Scientist: The target is an immunoglobulin-like domain-containing protein from Enterococcus: MTIDPYIYGSENITGQYTGAVESGKLYVNKKYSGVIGGTFIDGRFKFYALHRFGAEDLVELEGLSGDNKVLVEKQVVKIKQNLKEAEI

The starting antibody Fv, with heavy chain (HC) and light chain (LC) each numbered sequentially, is: VH: QVQLQQSGPRLVRPSQTLSLTCAISGDSVSTSGSEWSWIRQSPSRGLEWLGRTRYVGRWTNEYAVSVKSRITVNPDTSRNQFTLQLNSVTPEDTALYYCARRKNEKGIRLSDYWGQGTLVTVSS VL: QSALTQPASVSGSPGQSITISCTGTSSDDDYLNVLTWYQQHPDKAPKVLLYYVSPRPSGVSSRFSGSKSGNTASLTISGLQAEDQADYHCSSPGDDNTLVFGGGTKLTVL

Here is the predicted structure of the unmutated complex.
């Protein structure tokens, strides 16, 4: 599972996967957030992200099988900033 | 432009409650994606994050372990402000207190606004 | 995670490069992916210098750069100038949705 850089405030975290991954399990600051989900189709995934963490939180996504076995250990979701920035 | 204006006492006696207010202009305390924090600074401890209120799926409050038993941070939507209450103060709570807002928007990174600071002395 | 360790002071001459470290425990290296650097001049509130390890807000000079290796983050100031004399603080998330500040580093420009 490879997670694309995430622009904070985007609807979905996206990326690529291989094998039998069927869902993502979301961790915020190393704690399970209570969210398992995502759409995993044809080697690409989308995971709905709105209102699930703040931009300063450590965000990690774990890949699960259909029977909720861990297939991919937690990976950090890297937050990418838009090149167009507001002044401080 | 967002501005944060602090108010509250500069001298508090030991065992009393320290209460500070942070009034917000140019934004609303209820704005989604904003994080409203209290931070203090002293020569012996440097910068110390005390706590915040924020919306992440729901409104939540988080507090530093060192003060968790004594602290409350609340938004006040009717006055567009947020407050700090720190109970049972001791001279070790003497510090320069800041309120701060951090806002996250789609495609735009953190904007970070700080109040002017309030030097609070805890002494008999 | 309880504390971020910074050197108490660093010094450099104008035009030199200097580096300020911010070290967590071995269990903190994931938290350091979300590390913020602040610059603070005397009698002023801290100002964000770098966030998420390395990105710069608008108006921050490219002389300021950041990196991370394991549980240590680094702020590098190239082409040191007199106005860079200030206190520098690091911050990251911690357990139970808290934030943690480092002890701070006083930079003296000689």
């Amino acid at each position: 599972m490879t997670i694309d850089p995430y622009i904070y405030g985007s609807e979905n975290i996206t990326g690529q996967y291989t094998g039998a991954v069927e869902s993502g399990k979301l961790y915020v600051n190393k704690k399970y957030s209570g969210v398992i989900g995502g759409t995993f189709i044809d080697g690409r995934f989308k995971f709905y992200a709105l209102h699930r963490f703040g931009a300063e939180d450590l965000v990690e996504l774990e890949g699960l099988s259909g029977d909720n076995k861990v297939l991919v250990e937690k990976q950090v979701v890297k937050i990418k900033q838009n090149l167009k920035e507001a002044e401080i | 432009q967002v501005q944060l204006q602090q108010s509250g006492p500069r001298l508090v006696r030991p065992s009393q409650t320290l209460s500070l207010t942070c009034a917000i202009s140019g934004d609303s305390v209820s704005t989604s994606g904003s994080e409203w924090s209290w931070i203090r600074q002293s020569p012996s401890r440097g910068l110390e994050w005390l706590g915040r209120t924020r919306y992440v799926g729901r409104w939540t409050n988080e507090y530093a372990v060192s003060v968790k038993s004594r602290i409350t941070v609340n938004p006040d939507t009717s006055r567009n402000q947020f407050t700090l209450q720190l109970n049972s103060v001791t001279p070790e709570d003497t510090a320069l207190y800041y309120c701060a807002r951090r806002k996250n928007e789609k495609g735009i990174r953190l904007s970070d606004y700080w109040g002017q600071g309030t030097l609070v002395t805890v002494s008999s | 995670q309880s504390a971020l360790t910074q050197p108490a002071s660093v010094s450099g001459s104008p035009g030199q490069s200097i580096t300020i470290s911010c070290t967590g425990t071995s269990s903190d290296d994931d938290y350091l992916n979300v590390l913020t650097w602040y610059q603070q001049h005397p009698d002023k509130a801290p100002k964000v210098l770098l966030y998420y390890v390395s990105p710069r807000p608008s108006g921050v000079s490219s002389r300021f750069s950041g990196s991370k290796s394991g549980n240590t983050a680094s702020l590098t100031i190239s082409g040191l100038q007199a106005e860079d004399q200030a206190d520098y603080h690091c911050s990251s998330p911690g357990d139970d949705n808290t934030l943690v500040f480092g002890g701070g580093t006083k930079l003296t420009v000689l």

Colleague: All the structures and binding changes here are computed predictions, not measurements.

Scientist: Is HC V56L with HC N104V favourable for binding?

Colleague: Yes, it is predicted to be favourable, and it becomes the baseline. In CDR-H2, leucine rests against target F53 as valine does. In CDR-H3, HC V104 keeps the asparagine's contact with target A55 and trades target Y8 for E56. The pose shifts, bringing HC I108 against target N82. Greasier side chains may suit these spots, though neither edit is tested alone.

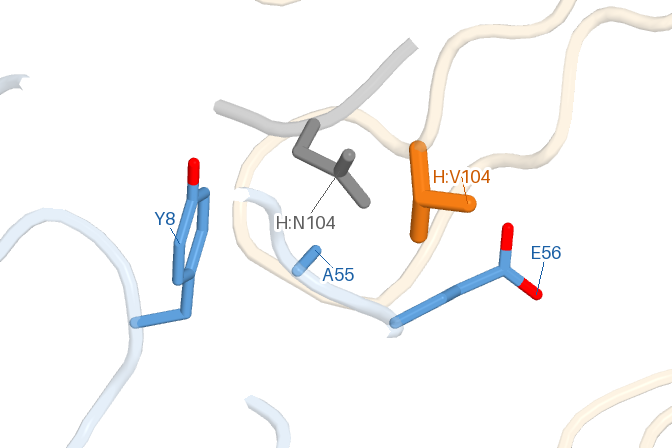
HC N104V beside target Y8, A55 and E56, with the old side chain gray, the new one orange and target residues blue. Dashes in these pictures mark polar contacts in a single prediction; the text counts only contacts that most of the models share.

Scientist: How does binding shift, if at all, with HC R54G and LC P93Y?

Colleague: It shifts far downward in the prediction, with no reliable pose. Glycine removes the salt bridge from HC R54 to target D57. In CDR-L3, tyrosine adds bulk where proline only grazes target N29 and E56. Either lost charge or crowding could be responsible.

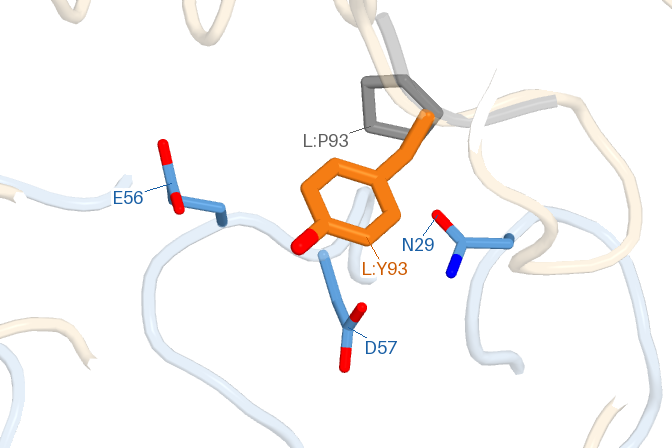
LC P93Y laid onto the baseline pose, near target N29, E56 and D57.

Scientist: Do HC S32T and LC G94E leave binding intact?

Colleague: No, they severely impair predicted binding, and the complex becomes uncertain. In the baseline, HC S32 in CDR-H1 just brushes target H51, and LC G94 brushes target N29. Such faint contacts explain little, although CDR-L3 may need glycine's small size or flexibility.

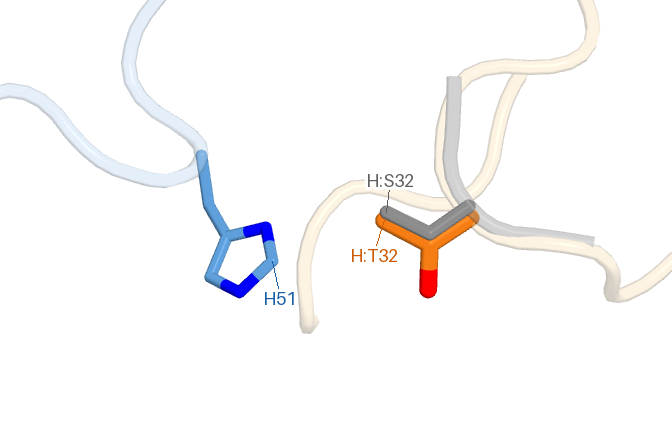
HC S32T overlaid on the baseline pose, beside target H51.

Scientist: Do HC R102Y, LC D30G and LC D95E make the antibody stickier?

Colleague: No, it is modelled as far less sticky, with no dependable placement. Tyrosine cannot keep the salt bridge from HC R102 to target E56, and glycine removes a CDR-L1 side chain lying against target L58 and V76. LC D95 hardly reaches target N29 and K30, so that conservative edit seems a less likely cause.

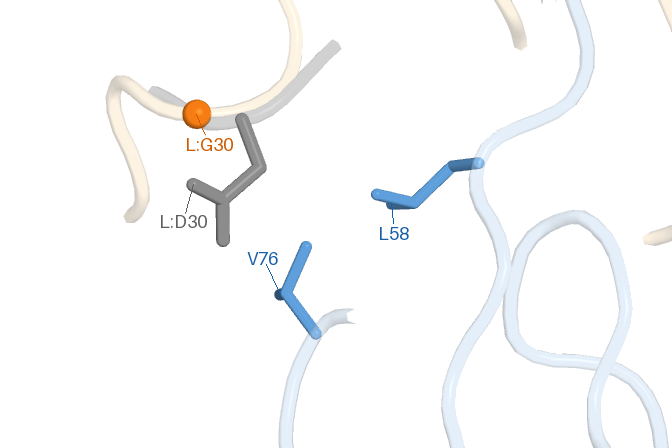
LC D30G laid onto the baseline pose, near target L58 and V76.

Scientist: Is LC Y31V with LC Y51R a favourable change?

Colleague: No, it is predicted to be very unfavourable, and no convincing pose emerges. LC Y31 hydrogen-bonds to the backbone of target N29 and lies against target N29, K30 and L58. Valine has neither its reach nor its hydroxyl. The framework residue LC Y51 only skims target E56, but arginine there may also contribute.

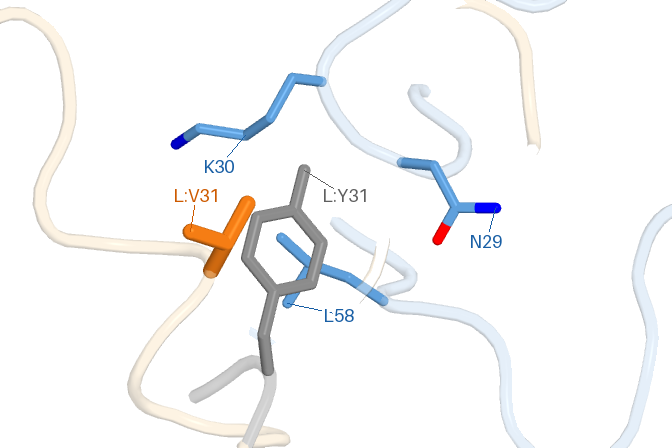
LC Y31V with target N29, K30 and L58.

Scientist: Does binding shift with HC R58G and HC I108G?

Colleague: Predicted binding hardly shifts, so the baseline stays. HC position 58 has no lasting target contact either way. Removing the HC I108 side chain gives up packing against target Q81, N82 and A86, while neighbouring HC G107 gains a backbone hydrogen bond to target N82, which may compensate.

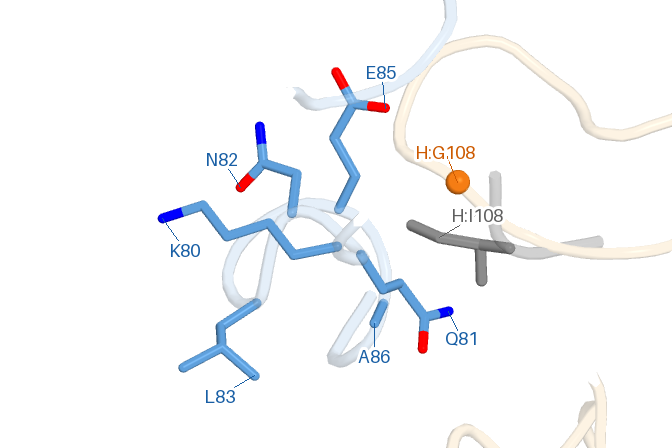
HC I108G near target Q81, N82 and A86.

Scientist: Does binding hold up under HC G107H and LC G94M?

Colleague: No, it is computed to suffer badly, leaving no trustworthy pose. Both glycines sit at the edge of contact, HC G107 by target Y8, A55 and Q81, and LC G94 by target N29. Large side chains may distort these loops. Glutamate and methionine at LC position 94 both accompany large losses, though each has a partner edit.

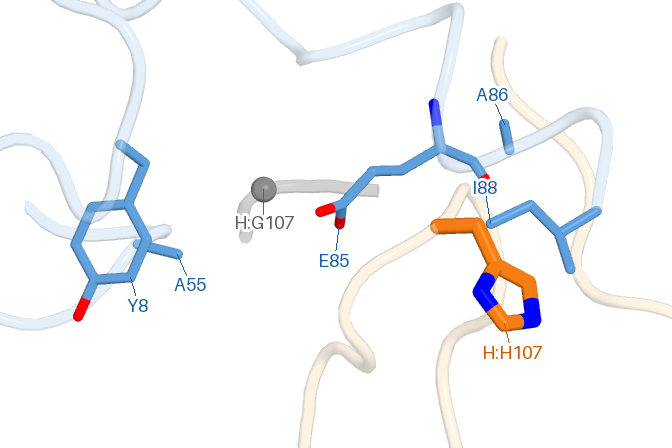
HC G107H overlaid on the baseline pose, near target Y8, A55 and E85.

Scientist: Is the mutant with HC S32A and HC I108L stickier?

Colleague: Yes, it is predicted to be stickier, and both edits enter the baseline. Alanine drops the serine's faint contact with target H51. Leucine still leans on target Q81, but lacks the isoleucine's packing against target N82 and A86. These contacts don't explain the gain.

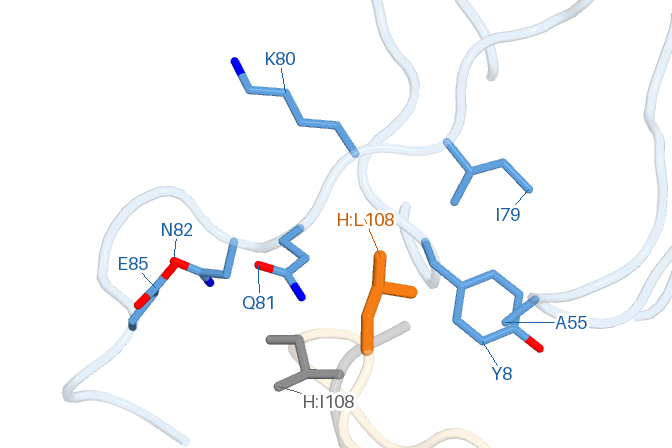
HC I108L near target K80, Q81 and N82.

Scientist: Are HC E35S, HC L108I and LC P55E favourable together?

Colleague: Yes, the prediction is favourable, and this mutant becomes the baseline. HC E35 holds a negative charge near target D57, whereas serine hydrogen-bonds to target E56. The pose shifts, and HC R52 gains salt bridges to both of those acids. In CDR-L2, where proline makes no stable contact, LC E55 lies along target K80, Q81 and N82 and hydrogen-bonds to the backbone of the latter two. The restored HC I108 only grazes target Q81. Relieved repulsion and new hydrogen bonds plausibly help, but their shares can't be separated.

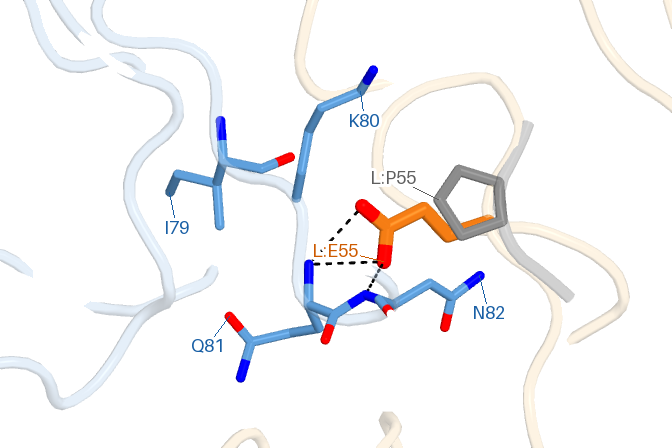
LC P55E beside target K80, Q81 and N82, with the old binder laid onto the new pose.

Scientist: What happens to binding with HC K106R and LC D30G?

Colleague: It shifts sharply downward in the model. HC K106 makes a backbone hydrogen bond with target Y8 and rests on target G9 and S10, while arginine holds no steady contact despite sharing its charge. LC G30 loses most of the aspartate's contact with target L58 and V76. A new salt bridge from LC E55 to target K78 apparently cannot make up for the losses.

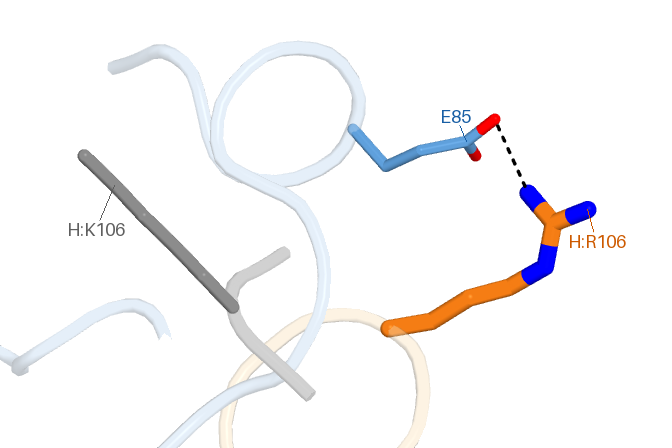
HC K106R and target E85, with the old binder laid onto the new pose.

Scientist: Do HC R54G and HC Y55W leave binding intact?

Colleague: No, predicted binding is badly impaired, and the placement is unreliable. HC Y55 has no persistent target contact, whereas HC R54 pairs with target D57. The same glycine edit now fares poorly with different partners, which points toward the missing salt bridge.

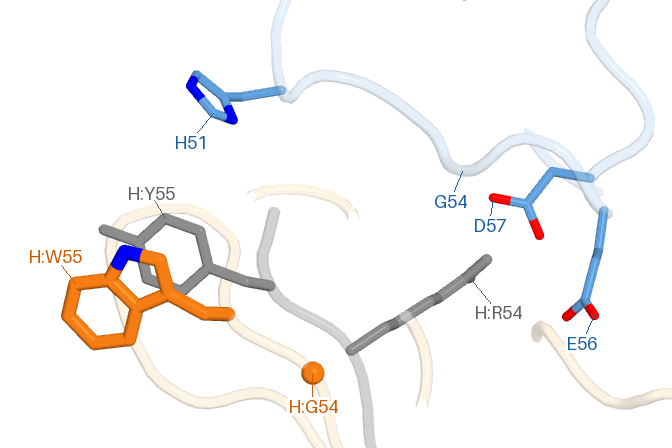
HC R54G and HC Y55W laid onto the baseline pose, near target H51, E56 and D57.

Scientist: Do LC Y51R and LC R56Q make it stickier?

Colleague: No, it is expected to be much less sticky. LC R51 exchanges the tyrosine's packing against target Q81 for a hydrogen bond to the backbone of target A55, and LC Q56 loses a slight touch on target N82. The pose moves, and CDR-H3 loses backbone hydrogen bonds to target Y8 and Q81, which may outweigh the gains.

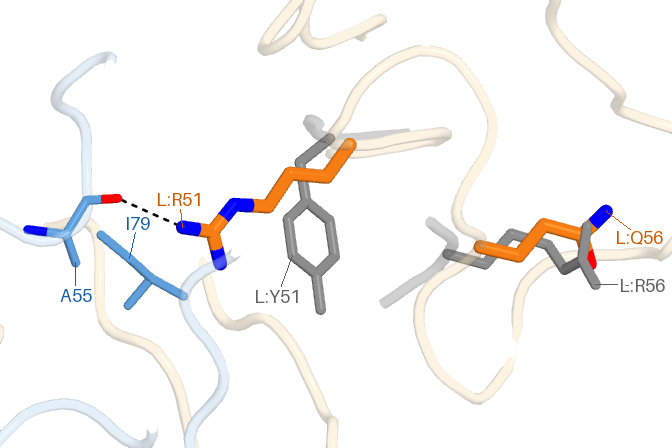
LC Y51R and LC R56Q near target A55 and I79, with the old binder laid onto the new pose.

Scientist: Is HC G57Y with LC D30K favourable?

Colleague: No, it is predicted to be unfavourable. Lysine keeps the contacts with target L58 and V76 and replaces repulsion from target E60 with a salt bridge. However, HC Y57 loses the glycine's backbone hydrogen bond to target H51, and HC R109 loses its salt bridge to target E85. The better charge match seems insufficient to offset that.

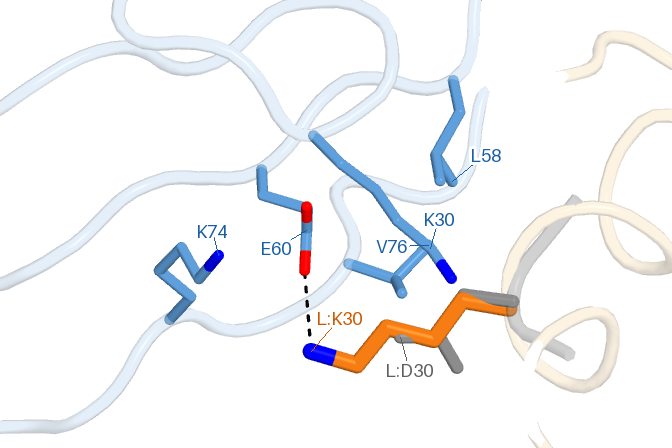
LC D30K among target L58, E60 and V76.

Scientist: How does binding respond to HC R54E and LC Y51K?

Colleague: Computed binding falls steeply, with no credible pose. Glutamate puts a negative charge where arginine pairs with target D57, probably turning attraction into repulsion. Lysine also removes the aromatic ring that sits against target Q81.

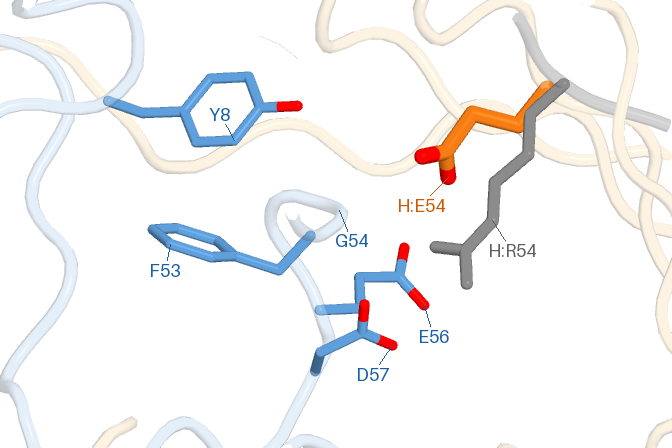
HC R54E near target F53, E56 and D57.

Scientist: Is binding preserved with HC E105D and LC L99R?

Colleague: No, it is greatly impaired in the prediction. LC R99 keeps the leucine's contact with target E56 and adds a salt bridge and a hydrogen bond to that residue's backbone. But the shorter HC D105 loses the backbone hydrogen bond to target Q81, and LC V34 comes away from target E56. Either edit might disturb the surrounding fit.

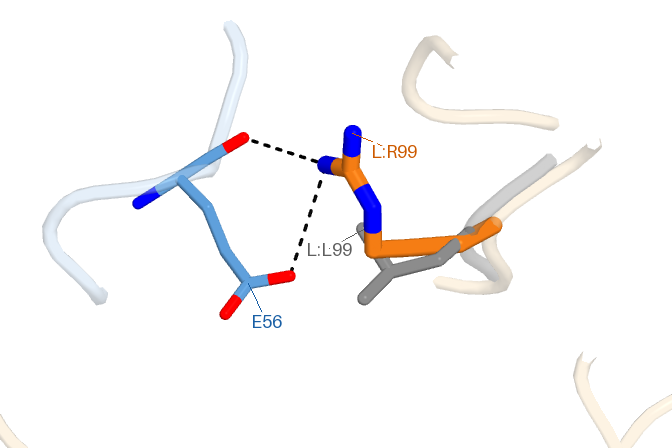
LC L99R beside target E56.

Scientist: Do HC R54K and LC Y31R give a stickier antibody?

Colleague: No, it is modelled as far less sticky, and its pose is uncertain. Lysine keeps the positive charge but may not reproduce arginine's forked grip on target D57. At LC position 31, arginine replaces a well-packed ring with a positive charge near target K30. Either could account for the loss.

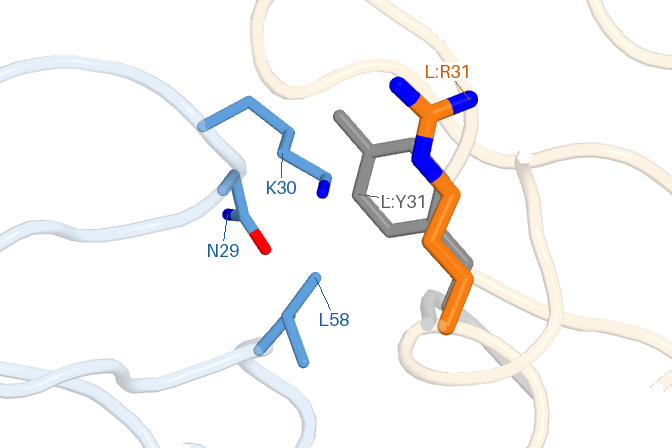
LC Y31R with target N29, K30 and L58.

Scientist: Is HC G57A with LC N97F a favourable change?

Colleague: No, the predicted effect is unfavourable. Alanine, like tyrosine, loses the backbone hydrogen bond to target H51, suggesting that this bond needs a conformation glycine adopts easily. Phenylalanine lies against target V28 and N29 but gives up the asparagine's hydrogen bond to target N29.

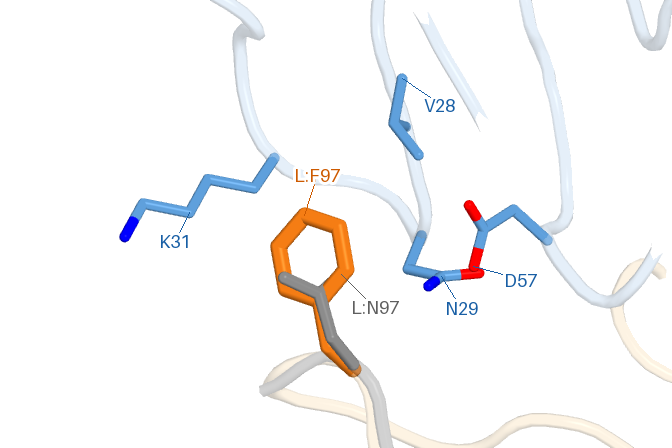
LC N97F near target V28, N29 and K31.

Scientist: Which design comes out best overall?

Colleague: The baseline carrying HC S32A, HC E35S, HC V56L, HC N104V and LC P55E. It has a confidently modelled interface and is predicted to bind far better than the start: VH: QVQLQQSGPRLVRPSQTLSLTCAISGDSVSTAGSSWSWIRQSPSRGLEWLGRTRYLGRWTNEYAVSVKSRITVNPDTSRNQFTLQLNSVTPEDTALYYCARRKVEKGIRLSDYWGQGTLVTVSS VL: QSALTQPASVSGSPGQSITISCTGTSSDDDYLNVLTWYQQHPDKAPKVLLYYVSERPSGVSSRFSGSKSGNTASLTISGLQAEDQADYHCSSPGDDNTLVFGGGTKLTVL

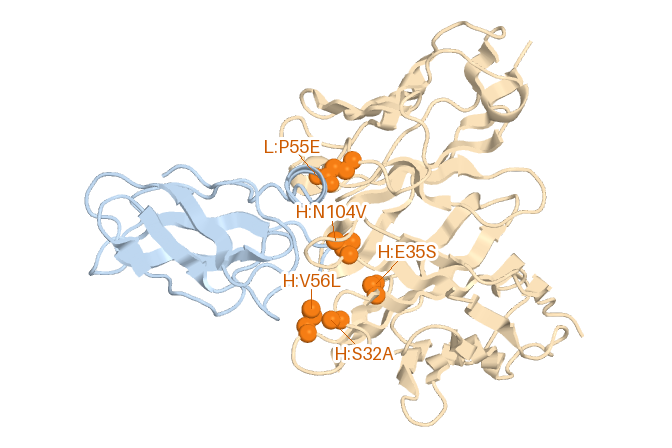
The final complex, with the target pale blue, the binder pale orange and side chains that differ from the start as orange spheres.

Scientist: What does this target want from a binder?

Colleague: The predictions favour arginines at HC 52, 54 and 102 around the acidic target pair E56 and D57, with a small neutral hydrogen-bonding residue at HC 35. They favour hydrophobic side chains at HC 56, against target F53, and at HC 104, against target Y8, A55 and Q81.

On the light chain, they favour LC Y31 and LC N97 by target N29, LC Y51 against target Q81, and LC E55 along the backbone of target Q81 and N82. Backbone hydrogen bonds involving HC G57, HC E105 and HC K106 also appear worth preserving.

They disfavour mutants that replace HC R54 or LC Y31, put a positive charge at LC 51, strip the side chain from LC 30, or enlarge the glycines at HC 57 and LC 94. Because the edits come in groups, these preferences are inferences. Even a new salt bridge can accompany weaker predicted binding when established contacts are lost.